# Antibody mutations against a bacterial PD(D/E)XK endonuclease domain-containing protein

The target is a bacterial PD(D/E)XK endonuclease domain-containing protein: MDHHTKTEGDLGVLKAQVDLYTKGYMILLPHTEHAPFDLVIYKNGVFKRVQVKYREVSSKEILEIRFRSVYSNTKGIVSTDVNKDEIDVYCVYCPNTDECYYFNPKKLHNKSLNLRVEIPKNNQLAHIKYASDYREVP

The starting antibody Fv, numbered sequentially along each chain: VH: EVQLVQSGAEVKKPGASVKVSCKASGYTLTWYLSHWVRQAPGQGLEWIGYILPQAGVITYRRKFQGRVTMTADTSTSTVYMELSSLRSEDTAVYYCARFSVSYLGLAYWGQGTLVTVSS VL: DVQVTQSPSSLSASVGDRVTITCRSSQSLLYYNGKNRLSWYLHKPGKAPQLLIYEASNRASGVPDRFSGSGSGTDFTLTISSLQPEDFATYYCQQDWRFPWTFGQGTKVEIK

Modelled complex:
């Protein structure tokens, strides 16, 4: 039987929990809809607030990570940034790889980041940013 | 302490299904990853997939996609693996195992369930 | 998929011998935090597998000191410093760096 709780956003958070658990983190989930983060991780005395996004590969092995939203209305173009003050870790679940990628939002200067998704063989090309390099919590 | 007890051996015909149970004690099933691993005669260990019962999150090795179903019943502290459309190469000992955050590995194992698929 | 390959496939040894088993991965299992996602298991006929080593070099609870793991990246070693009668078994390395998780083909350690 199918569960409605497995929407894309819900699936991303669930996959992040599995990945973080496998990496030795305790997972704490907010009981309220008001939290600015999806989960909190704990390890070795340190707590980190995690926001999770669900993102598919757009084309040609590129995973585009967006740190802001852009939309338009009758008043013009509106741009909103990810709330970097309330988030310690930005997690992206990619269903194409079934993997989670982790970023420190305070070290992100651009509106987006493009990462090459690759088949396992240890990402040898210099100067290319690979998704596999971001599989650890910073 | 932590104990995983599996259902007994089964003999099946090709095309049938088998459902192996794994009853957990000594911990709360809901919050731990349960994995399934098998070993065919003369072969090594093969990872099948996992379930996180708390949320019903499941991943299977691709070769089993469409033939394997994993479920959990937290009220009876039991996880299940069902394999359908059985073939002779599915003859194996099937193990359930629990991942341990403390040891970052499969630290607790059931005793194994032999599934024999024969004509 | 990430492949791990063991060497040798089998070996014969006597009680008291030093035994070395190698495991090679088709790609690096090293995270930038310096940890390797490689485990070692012991498996005897009729018994469940037993976790020996996690993160390449850490012994699981109750595992005797004679078992040690080493290596990093793509090359790993399990060493049994002085083989005991209960150590005759098949040993598996296993990577959990990336799904699907994969085991080596096994190394059978037999009584000489």
């Amino acid at each position: 039987m199918d569960h409605h709780t497995k929407t894309e956003g819900d699936l991303g958070v669930l996959k992040a929990q599995v990945d973080l658990y496998t990496k030795g983190y305790m997972i704490l989930l907010p009981h309220t809809e008001h939290a600015p983060f999806d989960l909190v991780i704990y390890k070795n005395g340190v707590f980190k607030r995690v926001q999770v996004k669900y993102r598919e590969v757009s084309s040609k092995e590129i995973l585009e990570i967006r740190f802001r939203s852009v939309y338009s209305n009758t008043k013009g173009i509106v741009s909103t940034d990810v709330n970097k003050d309330e988030i310690d870790v930005y997690c992206v679940y990619c269903p194409n790889t079934d993997e989670c990628y982790y970023f420190n939002p305070k070290k992100l200067h651009n509106k987006s980041l493009n990462l090459r998704v690759e088949i396992p063989k240890n990402n040898q090309l210099a100067h290319i940013k690979y998704a596999s390099d971001y599989r650890e919590v910073p | 302490e932590v104990q995983l007890v599996q259902s007994g051996a089964e003999v099946k015909k090709p095309g049938a299904s088998v459902k192996v149970s794994c009853k957990a004690s000594g911990y709360t099933l809901t919050w731990y990853l349960s994995h399934w691993v098998r070993q065919a005669p003369g072969q090594g260990l093969e990872w099948i997939g996992y379930i996180l019962p708390q949320a019903g999150v499941i991943t299977y090795r691709r070769k089993f996609q469409g033939r394997v179903t994993m479920t959990a019943d937290t009220s009876t502290s039991t996880v299940y693996m069902e394999l359908s459309s059985l073939r002779s190469e599915d003859t194996a000992v099937y193990y359930c195992a629990r991942f341990s955050v403390s040891y970052l590995g499969l630290a607790y194992w059931g005793q194994g369930t032999l599934v024999t698929v024969s004509s | 998929d990430v492949q791990v390959t063991q060497s040798p496939s089998s070996l014969s040894a006597s009680v008291g011998d030093r035994v070395t088993i190698t495991c090679r991965s088709s790609q690096s299992l090293l995270y930038y935090n310096g940890k390797n996602r490689l485990s070692w298991y012991l498996h005897k006929p009729g018994k469940a597998p037993q976790l020996l080593i996690y993160e390449a070099s850490n012994r699981a609870s109750g595992v005797p000191d004679r078992f040690s793991g080493s290596g990093s990246g793509t090359d790993f070693t399990l060493t049994i410093s002085s083989l005991q009668p209960e150590d005759f078994a098949t040993y598996y390395c296993q990577q959990d760096w990336r799904f699907p998780w994969t085991f080596g083909q096994g190394t059978k350690v037999e009584i000489k």

Every structure and binding outcome here is computed rather than measured.

## Mutant 1: heavy L33F

With heavy L33F, predicted binding comes out far weaker than for the starting design. In CDR-H1, the leucine rests against target V18 and Y21. The mutant cannot be placed reliably, but a rigid phenylalanine ring may be too bulky for this hydrophobic spot.

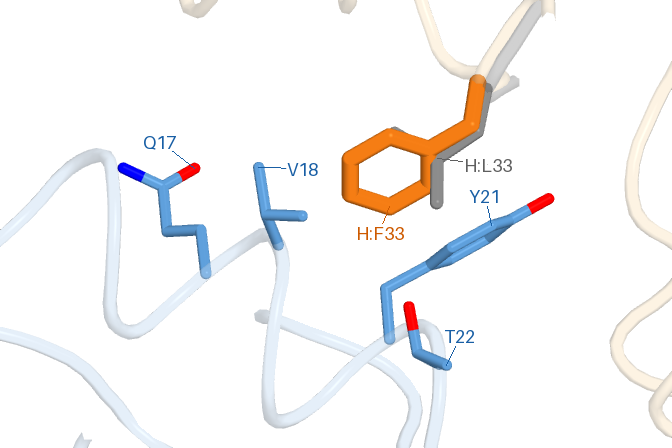
Heavy L33F near target Q17, V18, Y21 and T22, with the old side chain gray, the new one orange and target residues blue. Each close-up shows one of several predicted models, with close polar atoms joined by dashes; the discussion ignores those that don't recur across predictions.

## Mutant 2: heavy L33G

The heavy L33G mutant is modelled as a far worse binder than the start. Glycine removes the side chain that meets target V18 and Y21, and no dependable pose emerges. With both larger and smaller residues losing, leucine's fit seems to matter.

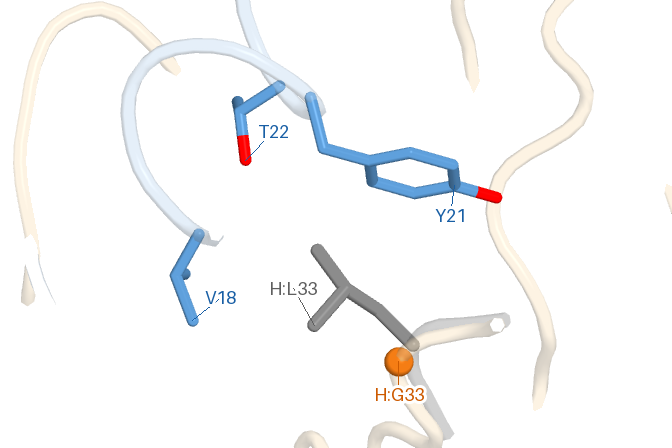
Heavy L33G beside target V18, Y21 and T22.

## Mutant 3: heavy L104I

If the antibody acquires heavy L104I, the complex is expected to be less stable. This CDR-H3 leucine only grazes target T22, K23 and G24. Isoleucine branches closer to the backbone and might disturb the loop, but its placement is uncertain and the contacts do not explain the loss.

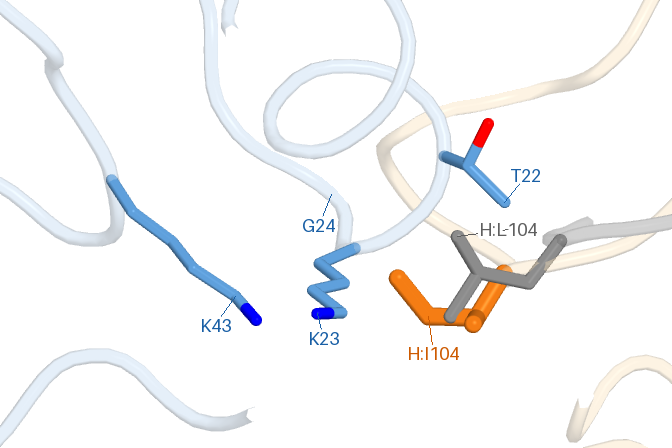
Heavy L104I with target T22, K23, G24 and K43.

## Mutant 4: heavy L104Q and light S28N

The mutant with heavy L104Q and light S28N is predicted to bind far worse than the start. Glutamine puts a polar amide at the interface's edge, while light S28, in CDR-L1, has no consistent target contact to lose. The pose is unresolved, and neither mutation can be blamed alone.

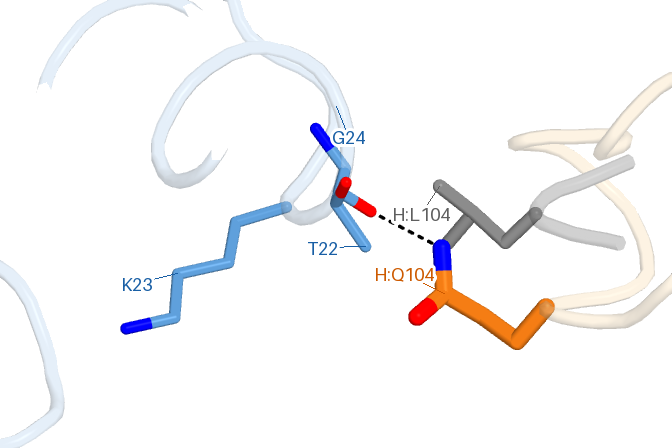
Heavy L104Q near target T22, K23 and G24.

## Mutant 5: light Y31L

Carrying light Y31L, the modelled complex appears more stable, making this the best design so far. The CDR-L1 tyrosine lies against target K23 and E136 and hydrogen-bonds to target R135. Leucine keeps only the E136 contact, while light R98 now settles against target R135. The smaller side chain may let its neighbours fit more closely.

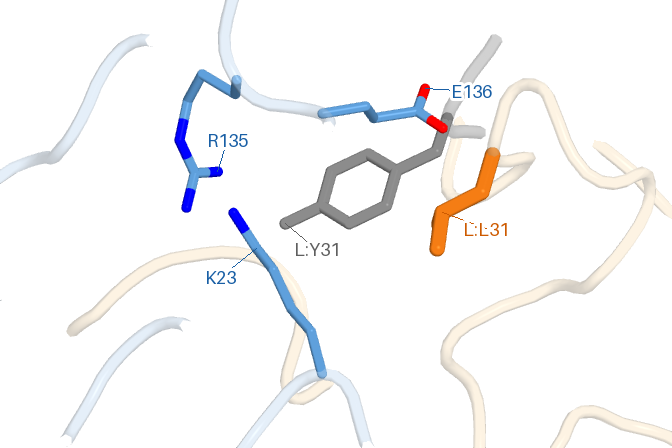
Light Y31L among target K23, R135 and E136.

## Mutant 6: heavy Y50F

After heavy Y50F, predicted affinity is far lower. In the best design so far, this CDR-H2 tyrosine touches target V18 and hydrogen-bonds to target K15. The mutant's pose is uncertain, but phenylalanine lacks only the hydroxyl, suggesting that the bond to lysine matters.

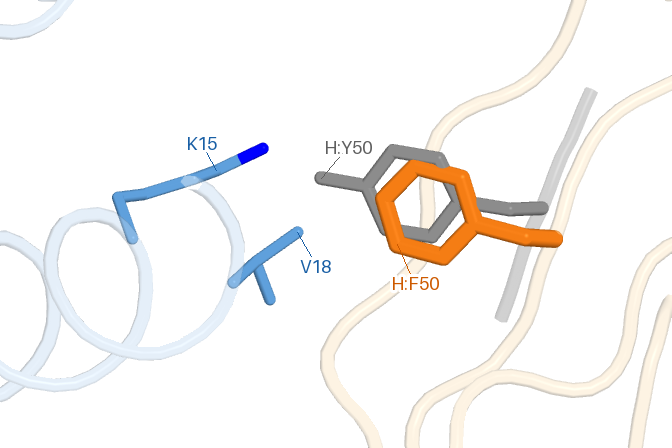
Heavy Y50F beside target K15 and V18.

## Mutant 7: heavy I58E and L104I

With heavy I58E and L104I, computed binding comes out far weaker than for the best design so far, with no reliable pose. Heavy I58, in CDR-H2, makes a backbone hydrogen bond to target K15, which glutamate could in principle retain. Heavy L104I loses on its own in mutant 3, so the added charge need not be the whole cause.

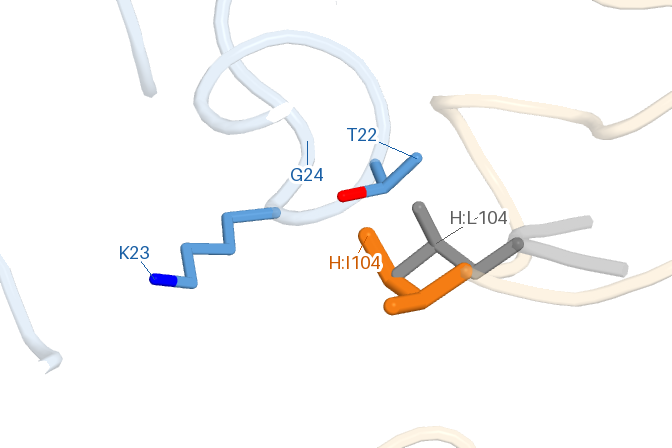
Heavy L104I near target T22, K23 and G24.

## Mutant 8: heavy F99S

In the prediction, heavy F99S looks like a far worse binder than the best design so far. This CDR-H3 ring sits against target Y21 and T22. Small, polar serine probably cannot cover that surface, and the mutant finds no convincing placement.

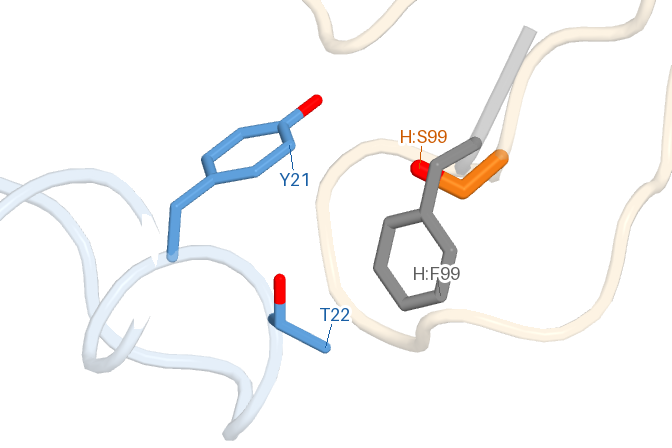
Heavy F99S beside target Y21 and T22.

## Mutant 9: light Y32T

Once the antibody acquires light Y32T, the complex is expected to be more stable, so this mutation joins light Y31L. The CDR-L1 tyrosine hydrogen-bonds to the backbone of target D133, and meets target E136 through packing and a backbone hydrogen bond.

Threonine gives up the D133 bond but keeps both E136 contacts and adds another hydrogen bond there. Its short, hydroxyl-bearing side chain seems well matched to the glutamate, even though light R98 loses its packing against target R135.

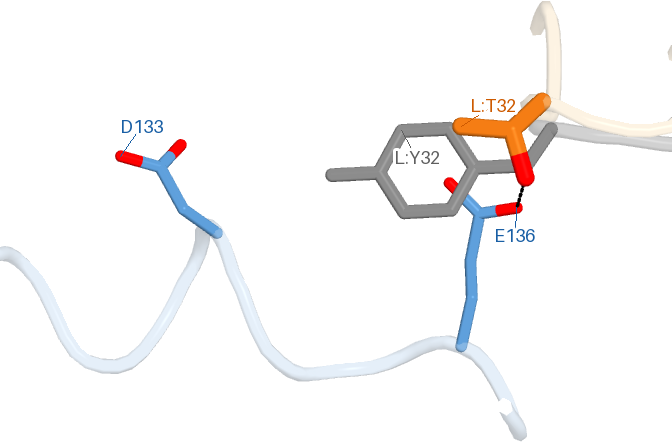
Light Y32T with target D133 and E136.

## Mutant 10: heavy I58Y and S100L

The mutant with heavy I58Y and S100L is predicted to bind better, and both mutations are carried forward. Tyrosine preserves the backbone hydrogen bond to target K15. In CDR-H3, leucine brushes target Y21, where serine has no consistent contact.

Elsewhere, heavy W31 now nestles against target Q17 and Y21 and hydrogen-bonds to that glutamine, while heavy F99 loses a backbone hydrogen bond to target Y21. The benefit may therefore be indirect, and neither mutation can take sole credit.

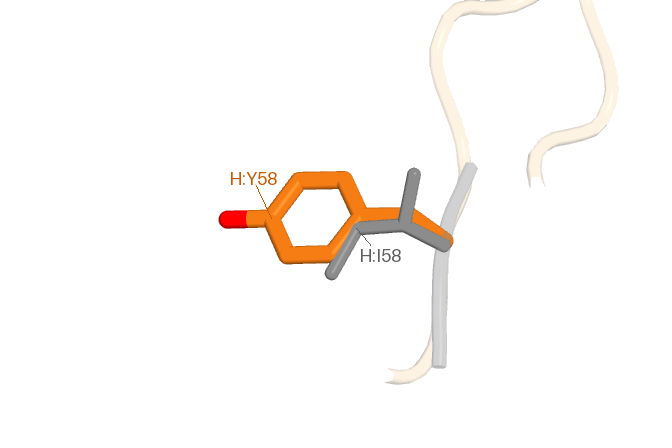
Heavy I58Y, with no target residue close enough to draw.

## Mutant 11: light R98W

Carrying light R98W, the modelled complex appears far less stable than the best design so far. This CDR-L3 arginine forms a salt bridge with target E99 and again lies against target R135, despite their like charges. Tryptophan yields no trustworthy pose; losing the bridge and adding bulk may outweigh any relief from repulsion.

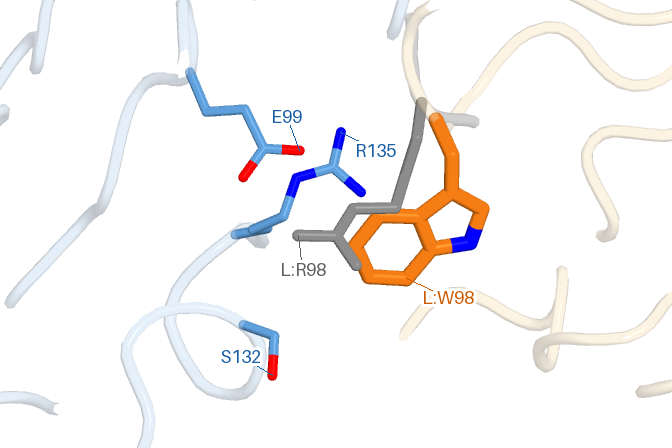
Light R98W near target E99, S132 and R135.

## Mutant 12: light W97F

After light W97F, computed affinity is far lower. This CDR-L3 tryptophan spans target K23, R135 and E136, with a backbone hydrogen bond to that arginine. The mutant's placement is unclear, but the smaller ring probably covers less of these long side chains.

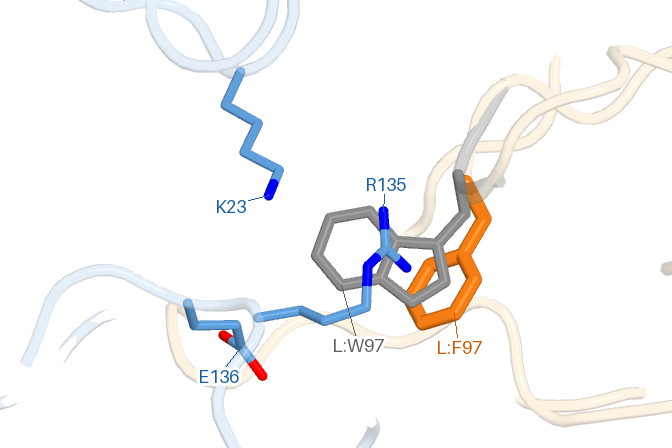
Light W97F beside target K23, R135 and E136.

## Mutant 13: light W97Y and R98L

With light W97Y and R98L, predicted binding comes out far weaker than for the best design so far, and the pose shifts. Tyrosine keeps the contacts with target R135 but loses target K23 and E136. Leucine touches target E99 and R135 but cannot form a salt bridge. Either loss could contribute.

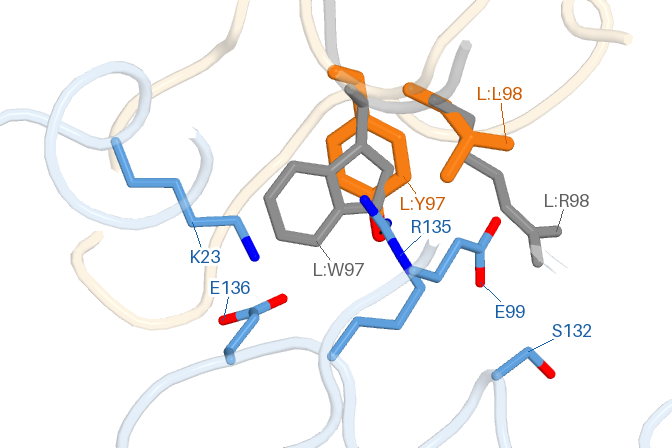
Light W97Y and R98L with target K23, E99, S132, R135 and E136.

## Mutant 14: heavy F99L

The heavy F99L mutant is modelled as a far worse binder than the best design so far. Leucine fails to maintain the ring's contacts with target Y21 and T22. The antibody shifts, and heavy W31 loses its hold on target Q17 and Y21. Hydrophobicity alone appears insufficient here.

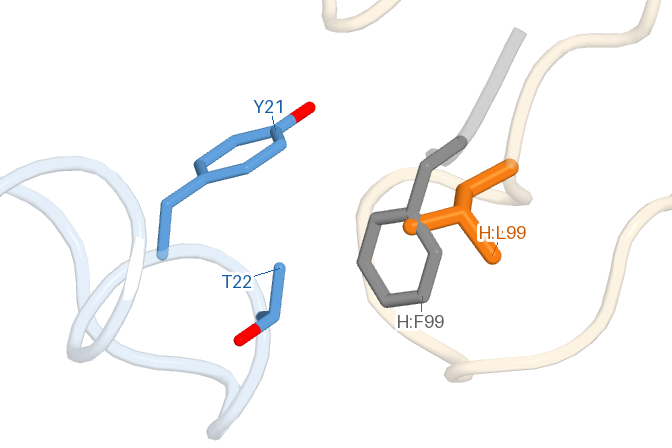
Heavy F99L near target Y21 and T22.

## Mutant 15: heavy F99D

If the antibody acquires heavy F99D, the complex is expected to be far less stable. Aspartate replaces the ring against target Y21 and T22 with a charge that is costly to bury, and no clear pose results. As with serine and leucine, the missing aromatic surface is a plausible cause.

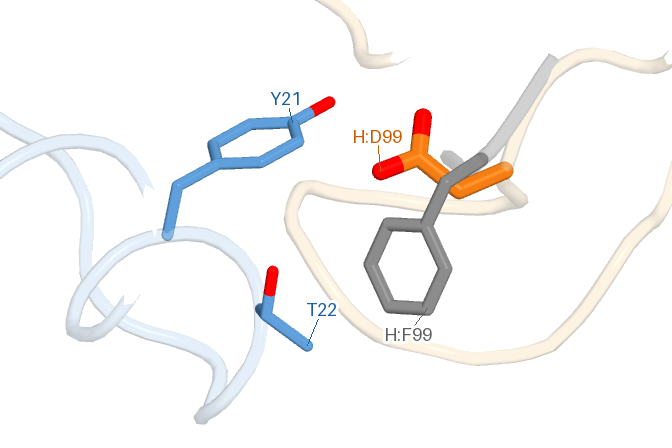
Heavy F99D beside target Y21 and T22.

## What this target wants from a binder

The best design overall is mutant 10, combining light Y31L and Y32T with heavy I58Y and S100L: VH: EVQLVQSGAEVKKPGASVKVSCKASGYTLTWYLSHWVRQAPGQGLEWIGYILPQAGVYTYRRKFQGRVTMTADTSTSTVYMELSSLRSEDTAVYYCARFLVSYLGLAYWGQGTLVTVSS VL: DVQVTQSPSSLSASVGDRVTITCRSSQSLLLTNGKNRLSWYLHKPGKAPQLLIYEASNRASGVPDRFSGSGSGTDFTLTISSLQPEDFATYYCQQDWRFPWTFGQGTKVEIK

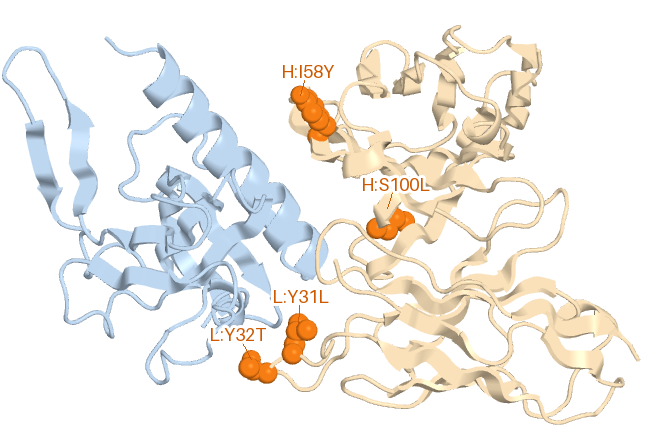
The final complex, with the target pale blue, the antibody pale orange and side chains that differ from the start as orange spheres.

This design has a confidently modelled interface and is predicted to bind far better than the start.

On the heavy chain, the predictions favor closely fitted hydrophobic groups against the target's helical V18, Y21 and T22: leucine at 33 and phenylalanine at 99. They also favor tyrosine at heavy 50, whose hydroxyl can reach target K15, and leucine at heavy 104. Heavy Y58 and L100 help as a pair, possibly by engaging heavy W31.

On the light chain, they favor smaller residues facing target E136, with leucine at 31 and a hydrogen-bonding threonine at 32. Light 97 does best with tryptophan's broad ring, and light 98 with an arginine to pair with target E99.

The predictions argue against resizing heavy L33, removing the heavy Y50 hydroxyl or heavy F99 ring, shrinking light W97, or trading the light R98 charge for a hydrophobic side chain.